# Reading a minibinder interface on competence/damage-inducible protein A

The target is competence/damage-inducible protein A from Lactobacillaceae, or possibly one domain of it.

Target sequence: MLNQQLVNVAQEVVAALKDRQWKITAAESLTAGMFQSTIASVAGASAIFDGGFVTYAASAKANLLKIDPQLIQQHGVVSSPVAGAMARNASQIMKAQIGVGLSGVAGPDSLEGHPAGTVWLGIAINGQVKTKCLHLDASQGRQAVRQQSVLEALRIVLNELEK

Starting minibinder: DDEDDEEFARKVLELAQKIAESKDPEERSELFEKLAELFEERPEAGGLEILILILDGDKLRVIAVFRINGKKQVAEAEADQ

In silico complex, binder last:
Amino acid sequence: MLNQQLVNVAQEVVAALKDRQWKITAAESLTAGMFQSTIASVAGASAIFDGGFVTYAASAKANLLKIDPQLIQQHGVVSSPVAGAMARNASQIMKAQIGVGLSGVAGPDSLEGHPAGTVWLGIAINGQVKTKCLHLDASQGRQAVRQQSVLEALRIVLNELEK
Amino acid sequence: DDEDDEEFARKVLELAQKIAESKDPEERSELFEKLAELFEERPEAGGLEILILILDGDKLRVIAVFRINGKKQVAEAEADQ
């Protein structure tokens, strides 16, 4: 069932973006479109969200999001540089003030030596990129990791919008 | 062969349509994952590269970009929000 916290924070993010006349986009991997779907579900979201990306292949990050393939090769997809590049490049392509990059391990298996629940968030705001690594509890399954990742990303965005 | 490829492409379009029609973000996430699993079942056919989501007014468009035997394919679906 949809987490009421997700709904509440998404509504606040959409309202704050409308007030600034800003747009948001995202490039998602582990979260499988949940971030963008959560934004799109809010009434009036089309004023601040034109679309975004769900990347499955590492080659799509390079070819379609224009991320340097050497960056992917050197750091892996579950990494600060790649999550930051996902956020920045999605925002550039979509011409949005905010881009969010979500790359990590939903589980149950590890990926690139990272345990399930390891998630890198990239937040690009007007070209300035910050990244954060989450260590989430993966014991409740893949959807719980996704929901927690989306919730944290929304909270970071809202906090930045409230400054 | 061509018939298997066409059936696979039809299944991709069907899932993209279900994603576009869904109103529930958690359900959409599960449908996105099912789409990815469909490609894992046919490793020789290629793979799902990216989904592009476009929200234009009340319509959500889902654009799946994938490859079959090295050739780029595109499936598009849309529905009202």

The site centers on a target strand, G51 to T55, and its flanking loops. Binder residues 49 to 55 pair with this stretch through backbone hydrogen bonds. The binder's second helix lies across target A32, G33, M34 and S37 and reaches a polar patch around target Q143 and R146.

All structures and effects on binding described here come from a predictive model, not from experiments.

## 1. Positions 33, 36 and 51

Q: What happens when the binder takes E to L at position 33, A to E at 36 and L to V at 51?

A: This variant is predicted to bind more tightly and becomes the current lead, keeping all three substitutions. Binder L33 trades salt bridges with target R142 and R146 for packing against A32 and R146. The smaller V51 stops packing on target V54, which binder F32 now reaches. Nonpolar packing may explain the gain, but no substitution is isolated.

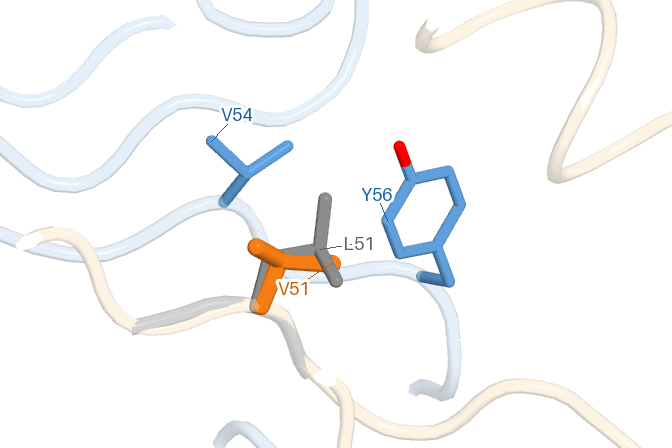
L to V at position 51, old side chain gray and new orange, with target V54 and Y56 in blue. Only one of the repeated predictions is pictured each time, with dashes for its possible hydrogen bonds; a bond that most other predictions lack is treated as absent in the text.

## 2. Positions 28, 29 and 48

Q: What about R to E at position 28, S to M at 29 and L to Q at 48?

A: The calculation strongly disfavors them. The original residues rest on target S37, M34 and Y56, respectively, but the variant cannot be placed reliably, so its contacts are unknown.

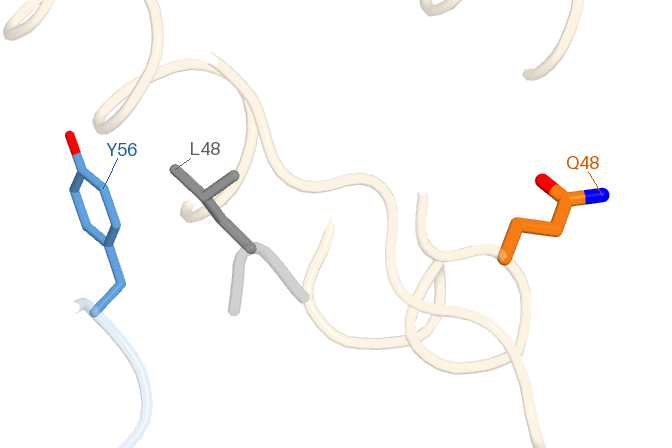
L to Q at position 48, overlaid on the earlier pose beside target Y56.

## 3. Positions 25, 29 and 55

Q: How do P to A at position 25, S to F at 29 and L to K at 55 fare?

A: Predicted binding is about the same, so the current lead stays. Binder A25 loses most of proline's contact with target S37, T38 and S41, while F29 spreads across target A32, M34 and Q143. Binder K55 keeps the backbone bond to target D50. Gains and losses may cancel.

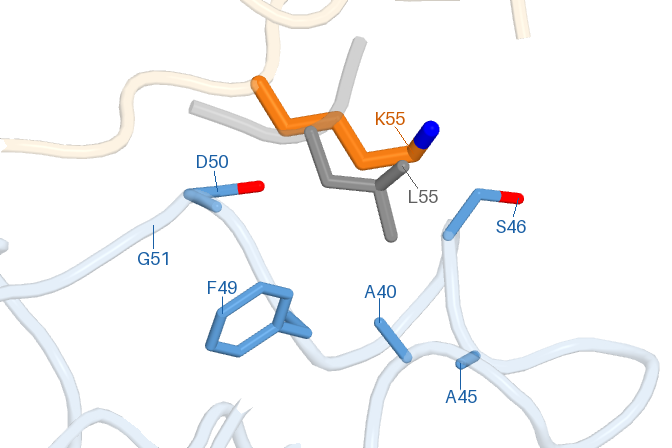
L to K at position 55, near target S46, F49 and D50.

## 4. Positions 24 and 55

Q: What if L to K at position 55 comes with D to T at 24?

A: The pair is expected to hurt. Binder position 24 has no lasting target contact either way, and K55 still touches target S46 and F49 while adding packing on D50. These contacts do not explain the decline.

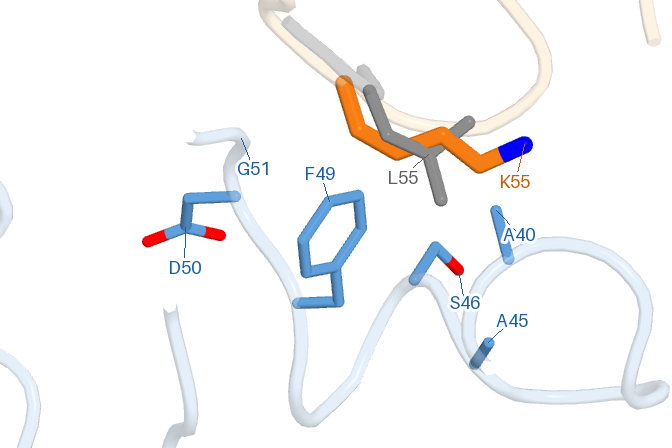
L to K at position 55, with target A45, S46, F49 and D50.

## 5. Positions 24, 48 and 49

Q: What follows from D to W at position 24, L to F at 48 and E to N at 49?

A: The variant is expected to be a much weaker binder. Its F48 leaves target Y56, and N49 loses the backbone bonds to target Y56 and A57, suggesting that this end of the strand loosens. Binder W24 finds no steady partner.

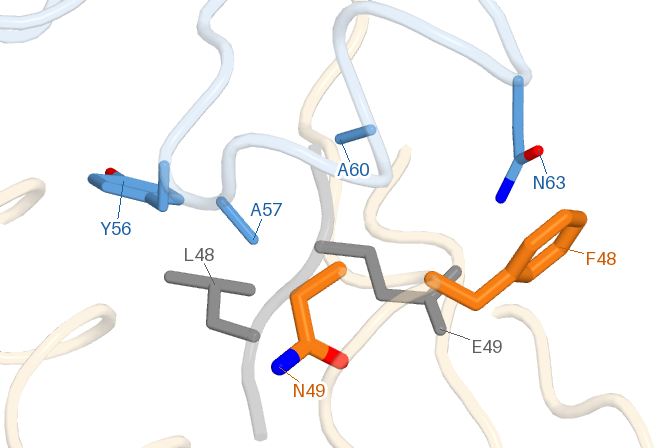
E to N at position 49 and L to F at 48, near target Y56, A57, A60 and N63.

## 6. Positions 28, 29 and 55

Q: How does the binder respond to R to M at position 28, S to F at 29 and L to K at 55?

A: By the model, it is far less likely to bind, and no dependable pose emerges. Variant 3 tolerates F29 and K55, so suspicion falls on losing binder R28, which lies against target S37, though the combination could be responsible.

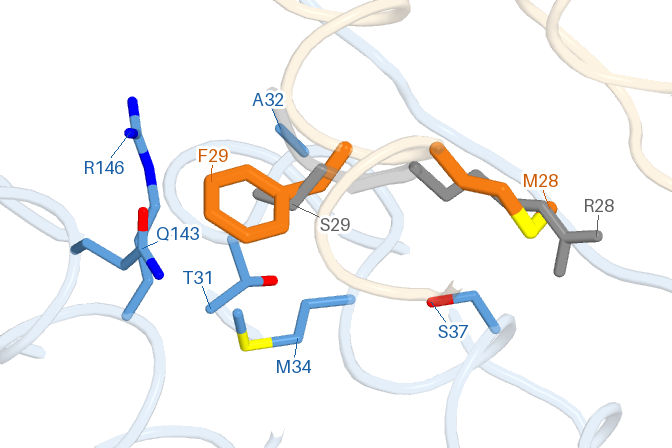
S to F at position 29 and R to M at 28, near target A32, M34, S37 and Q143.

## 7. Positions 25, 48 and 57

Q: What comes of P to Y at position 25, L to V at 48 and G to S at 57?

A: The variant is predicted to bind much more weakly. Binder Y25 reaches target N3 and L6 but gives up T38 and S41, while V48 and S57 keep their predecessors' partners. The bulky ring may fit poorly where proline sits, although the other substitutions could contribute.

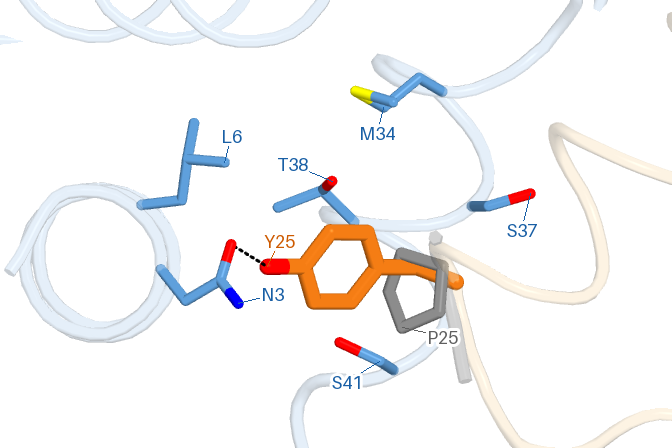
P to Y at position 25, among target N3, L6, M34 and S37.

## 8. Positions 32 and 57

Q: What is the effect of F to V at position 32 with G to P at 57?

A: The calculation disfavors the pair. Binder F32 covers target A32, G33 and V54, whereas valine reaches only A32 and is probably too small. Binder E49 also loses its backbone bond to target A57, and P57 only grazes target S46.

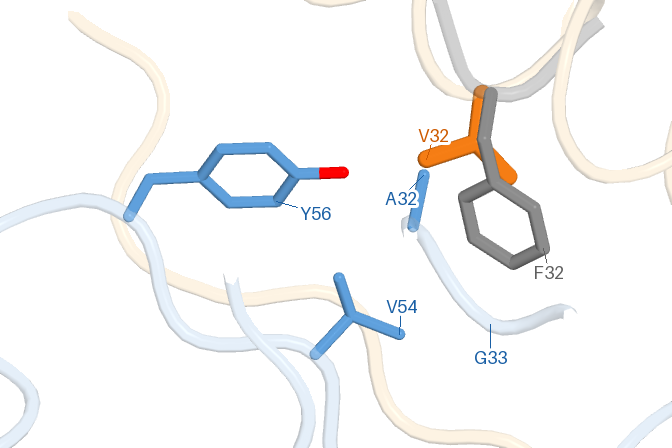
F to V at position 32, facing target A32, G33 and V54.

## 9. Positions 32, 53 and 57

Q: And F to Y at position 32, L to T at 53 and G to T at 57?

A: These are expected to hurt greatly. Binder Y32 keeps the ring's packing, T53 replaces packing on target Q36 with a hydrogen bond, and T57 gains a backbone bond to target S46. The contacts offer no clear cause, though burying hydroxyl groups may cost more than new bonds repay.

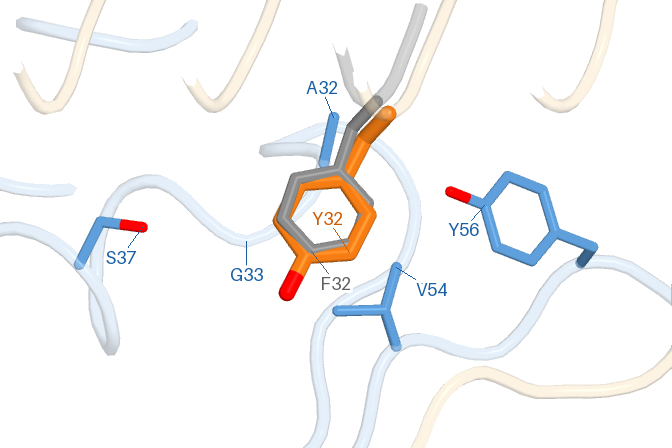
F to Y at position 32, facing target A32, G33, V54 and Y56.

## 10. Positions 37 and 49

Q: Where do E to K at position 37 and E to F at 49 take the design?

A: It is far less likely to bind, by the model. In the current lead, E37 brushes target R142, and E49 bonds to the backbone of target Y56 and A57. Lysine near arginine could be repulsive, but without a trustworthy pose this remains a guess.

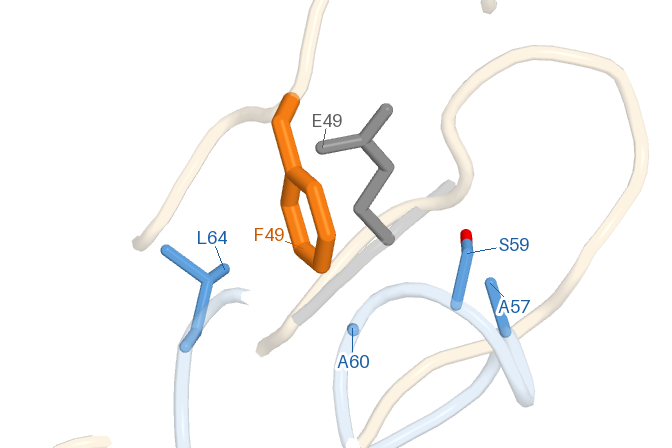
E to F at position 49, overlaid on the earlier pose near target A57, S59, A60 and L64.

## 11. Positions 30, 36 and 51

Q: What do E to K at position 30, E to N at 36 and V to A at 51 do?

A: They are expected to neither help nor hurt, and are not kept. Binder K30 loses a hydrogen bond to target Q143. A51 no longer packs against target Y56 but retains the backbone bond to V54, and small gains along the binder's helix may compensate.

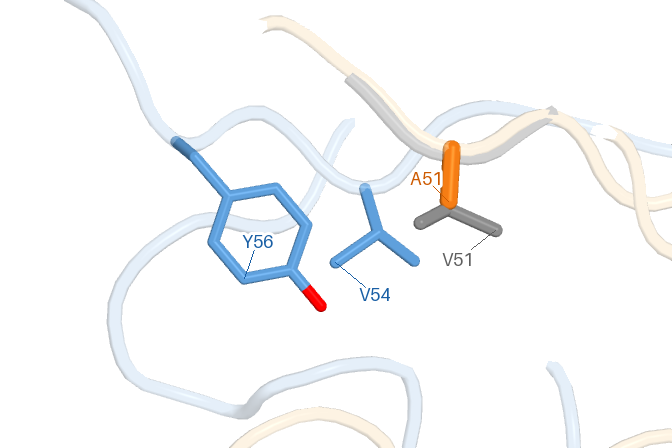
V to A at position 51, beside target V54 and Y56.

## 12. Positions 48, 49 and 51

Q: How about L to R at position 48, E to D at 49 and V to L at 51?

A: A weaker binder is expected. Its L51 regains packing on target V54, but R48 leaves target Y56 and D49 loses both backbone bonds. As in variant 5, a loosened strand end is a plausible cause.

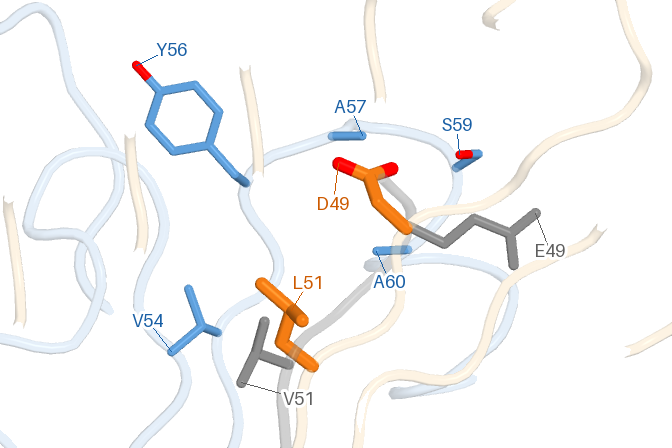
E to D at position 49 and V to L at 51, along target V54, Y56 and A57.

## 13. Positions 10, 25 and 54

Q: What results from R to E at position 10, P to A at 25 and I to L at 54?

A: The variant is predicted to bind about as tightly, leaving the current lead in place. Binder position 10 makes no steady target contact, and 54 only skims the target. A25 keeps target S37 but loses T38 and S41, contacts that appear dispensable here.

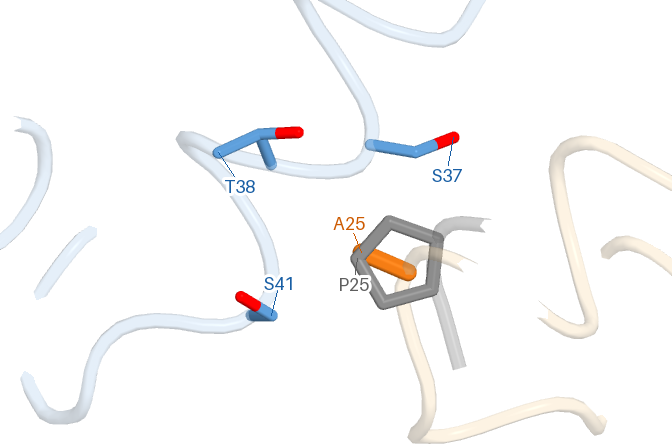
P to A at position 25, beside target S37, T38 and S41.

## 14. Positions 26 and 53

Q: What happens with E to D at position 26 and L to E at 53?

A: The calculation has no real preference, and neither is kept. The pose shifts, and binder D26 hydrogen-bonds to target Q143 and Q147. That may offset losses along the strand, where E53 gives up target Q36 and G52, and E49 loses its bond to target Y56.

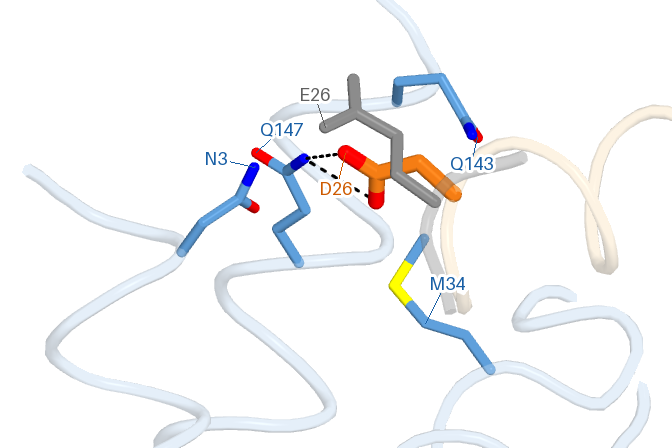
E to D at position 26, near target Q143 and Q147.

## 15. Positions 25, 37 and 53

Q: How do P to S at position 25, E to Q at 37 and L to Y at 53 compare?

A: Much weaker binding is predicted. Binder S25 retains only target S37, and Q37 loses a faint contact with target R142. Y53 adds contacts with target F49 and S37, so the size of the drop has no obvious explanation.

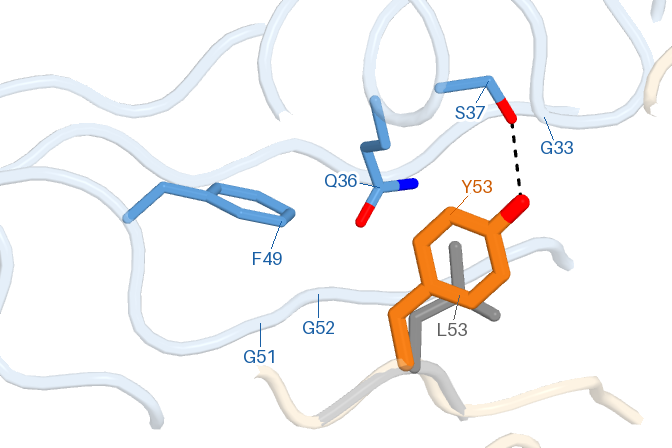
L to Y at position 53, among target Q36, S37, F49 and G52.

## 16. Positions 22 and 36

Q: What about S to A at position 22 with E to G at 36?

A: This variant is expected to be a stronger binder and becomes the current lead, with both substitutions. Binder A22 has no stable target contact, and G36 largely releases target Y56. Meanwhile binder F32 gains a backbone hydrogen bond to that tyrosine, and I50 reaches target L65. Removing a side chain may let the binder settle closer.

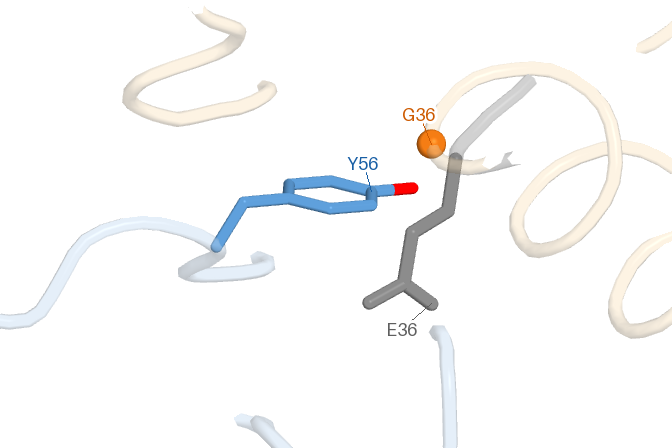
E to G at position 36, beside target Y56.

## 17. Positions 32 and 57

Q: What follows from F to H at position 32 and G to L at 57?

A: The pair is heavily disfavored by the calculation, which finds no reliable placement. The more polar histidine may be a poor match for target A32, G33 and V54, but losing binder G57 could also matter.

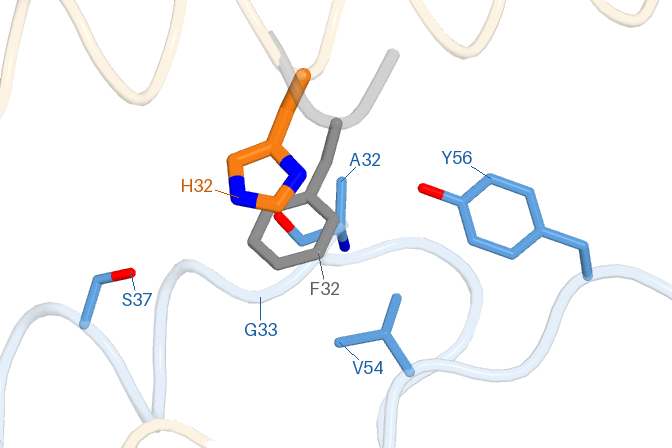
F to H at position 32, overlaid on the earlier pose near target A32, G33, V54 and Y56.

## 18. Positions 25 and 36

Q: What comes of P to A at position 25 with G to E at 36?

A: The variant is predicted to bind more weakly. Binder A25 keeps target S37 and T38. E36 leans on target Y56 again, while binder F32 loses its bond to that residue and I50 loses target L65. This reversal of variant 16 points to position 36, especially as A25 is tolerated in variants 3 and 13.

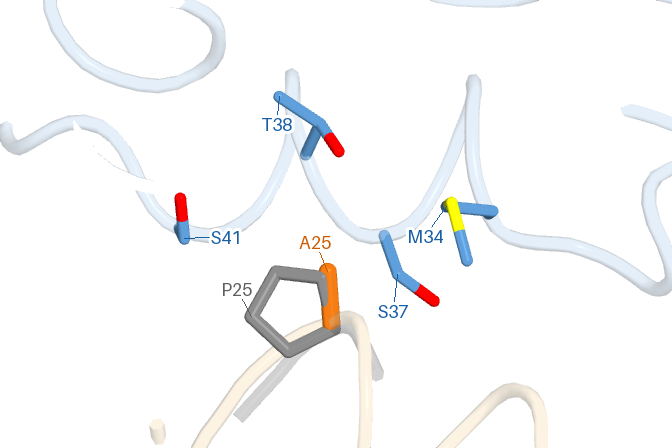
P to A at position 25, near target M34, S37, T38 and S41.

## The resulting design

Variant 16 is the best overall and is predicted to bind far more tightly than the start. It carries S to A at position 22, E to L at 33, A to G at 36 and L to V at 51, and its interface is modelled with confidence.

Final sequence: DDEDDEEFARKVLELAQKIAEAKDPEERSELFLKLGELFEERPEAGGLEIVILILDGDKLRVIAVFRINGKKQVAEAEADQ

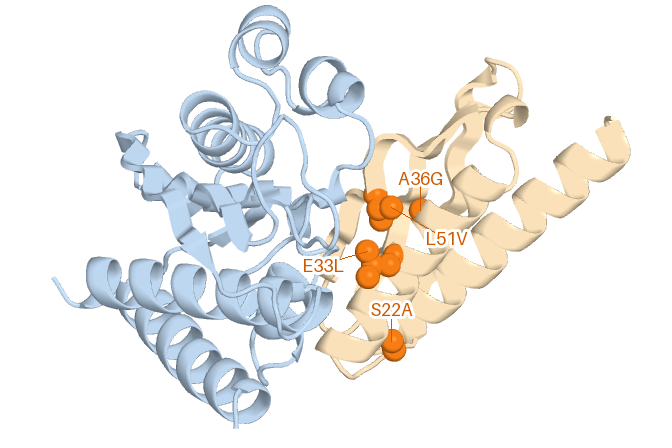
The final complex, with the target pale blue, the binder pale orange and side chains that differ from the start as orange spheres.

## What this target wants

The predictions favor a binder strand whose positions 49, 51, 53 and 55 pair with the target backbone between D50 and A57. Aliphatic side chains line it: L48 and V51 against target Y56, I50 and I52 against target F53, L53 against target Q36, and L55 against target F49. Every variant replacing binder L48 or E49 is disfavored.

On the helix, the predictions favor phenylalanine at 32 over target A32, G33 and V54, leucine at 33 against target A32 and R146, and glycine at 36, which seems to leave room for target Y56. Polar binder residues at 26, 29 and 30 suit target Q143 and Q147.

The calculations also argue against a smaller or more polar residue at binder position 32, and against replacing binder R28, E37 or G57, though each of these substitutions comes only in combination with others. Extra hydrogen bonds or bulk alone do not ensure tighter predicted binding.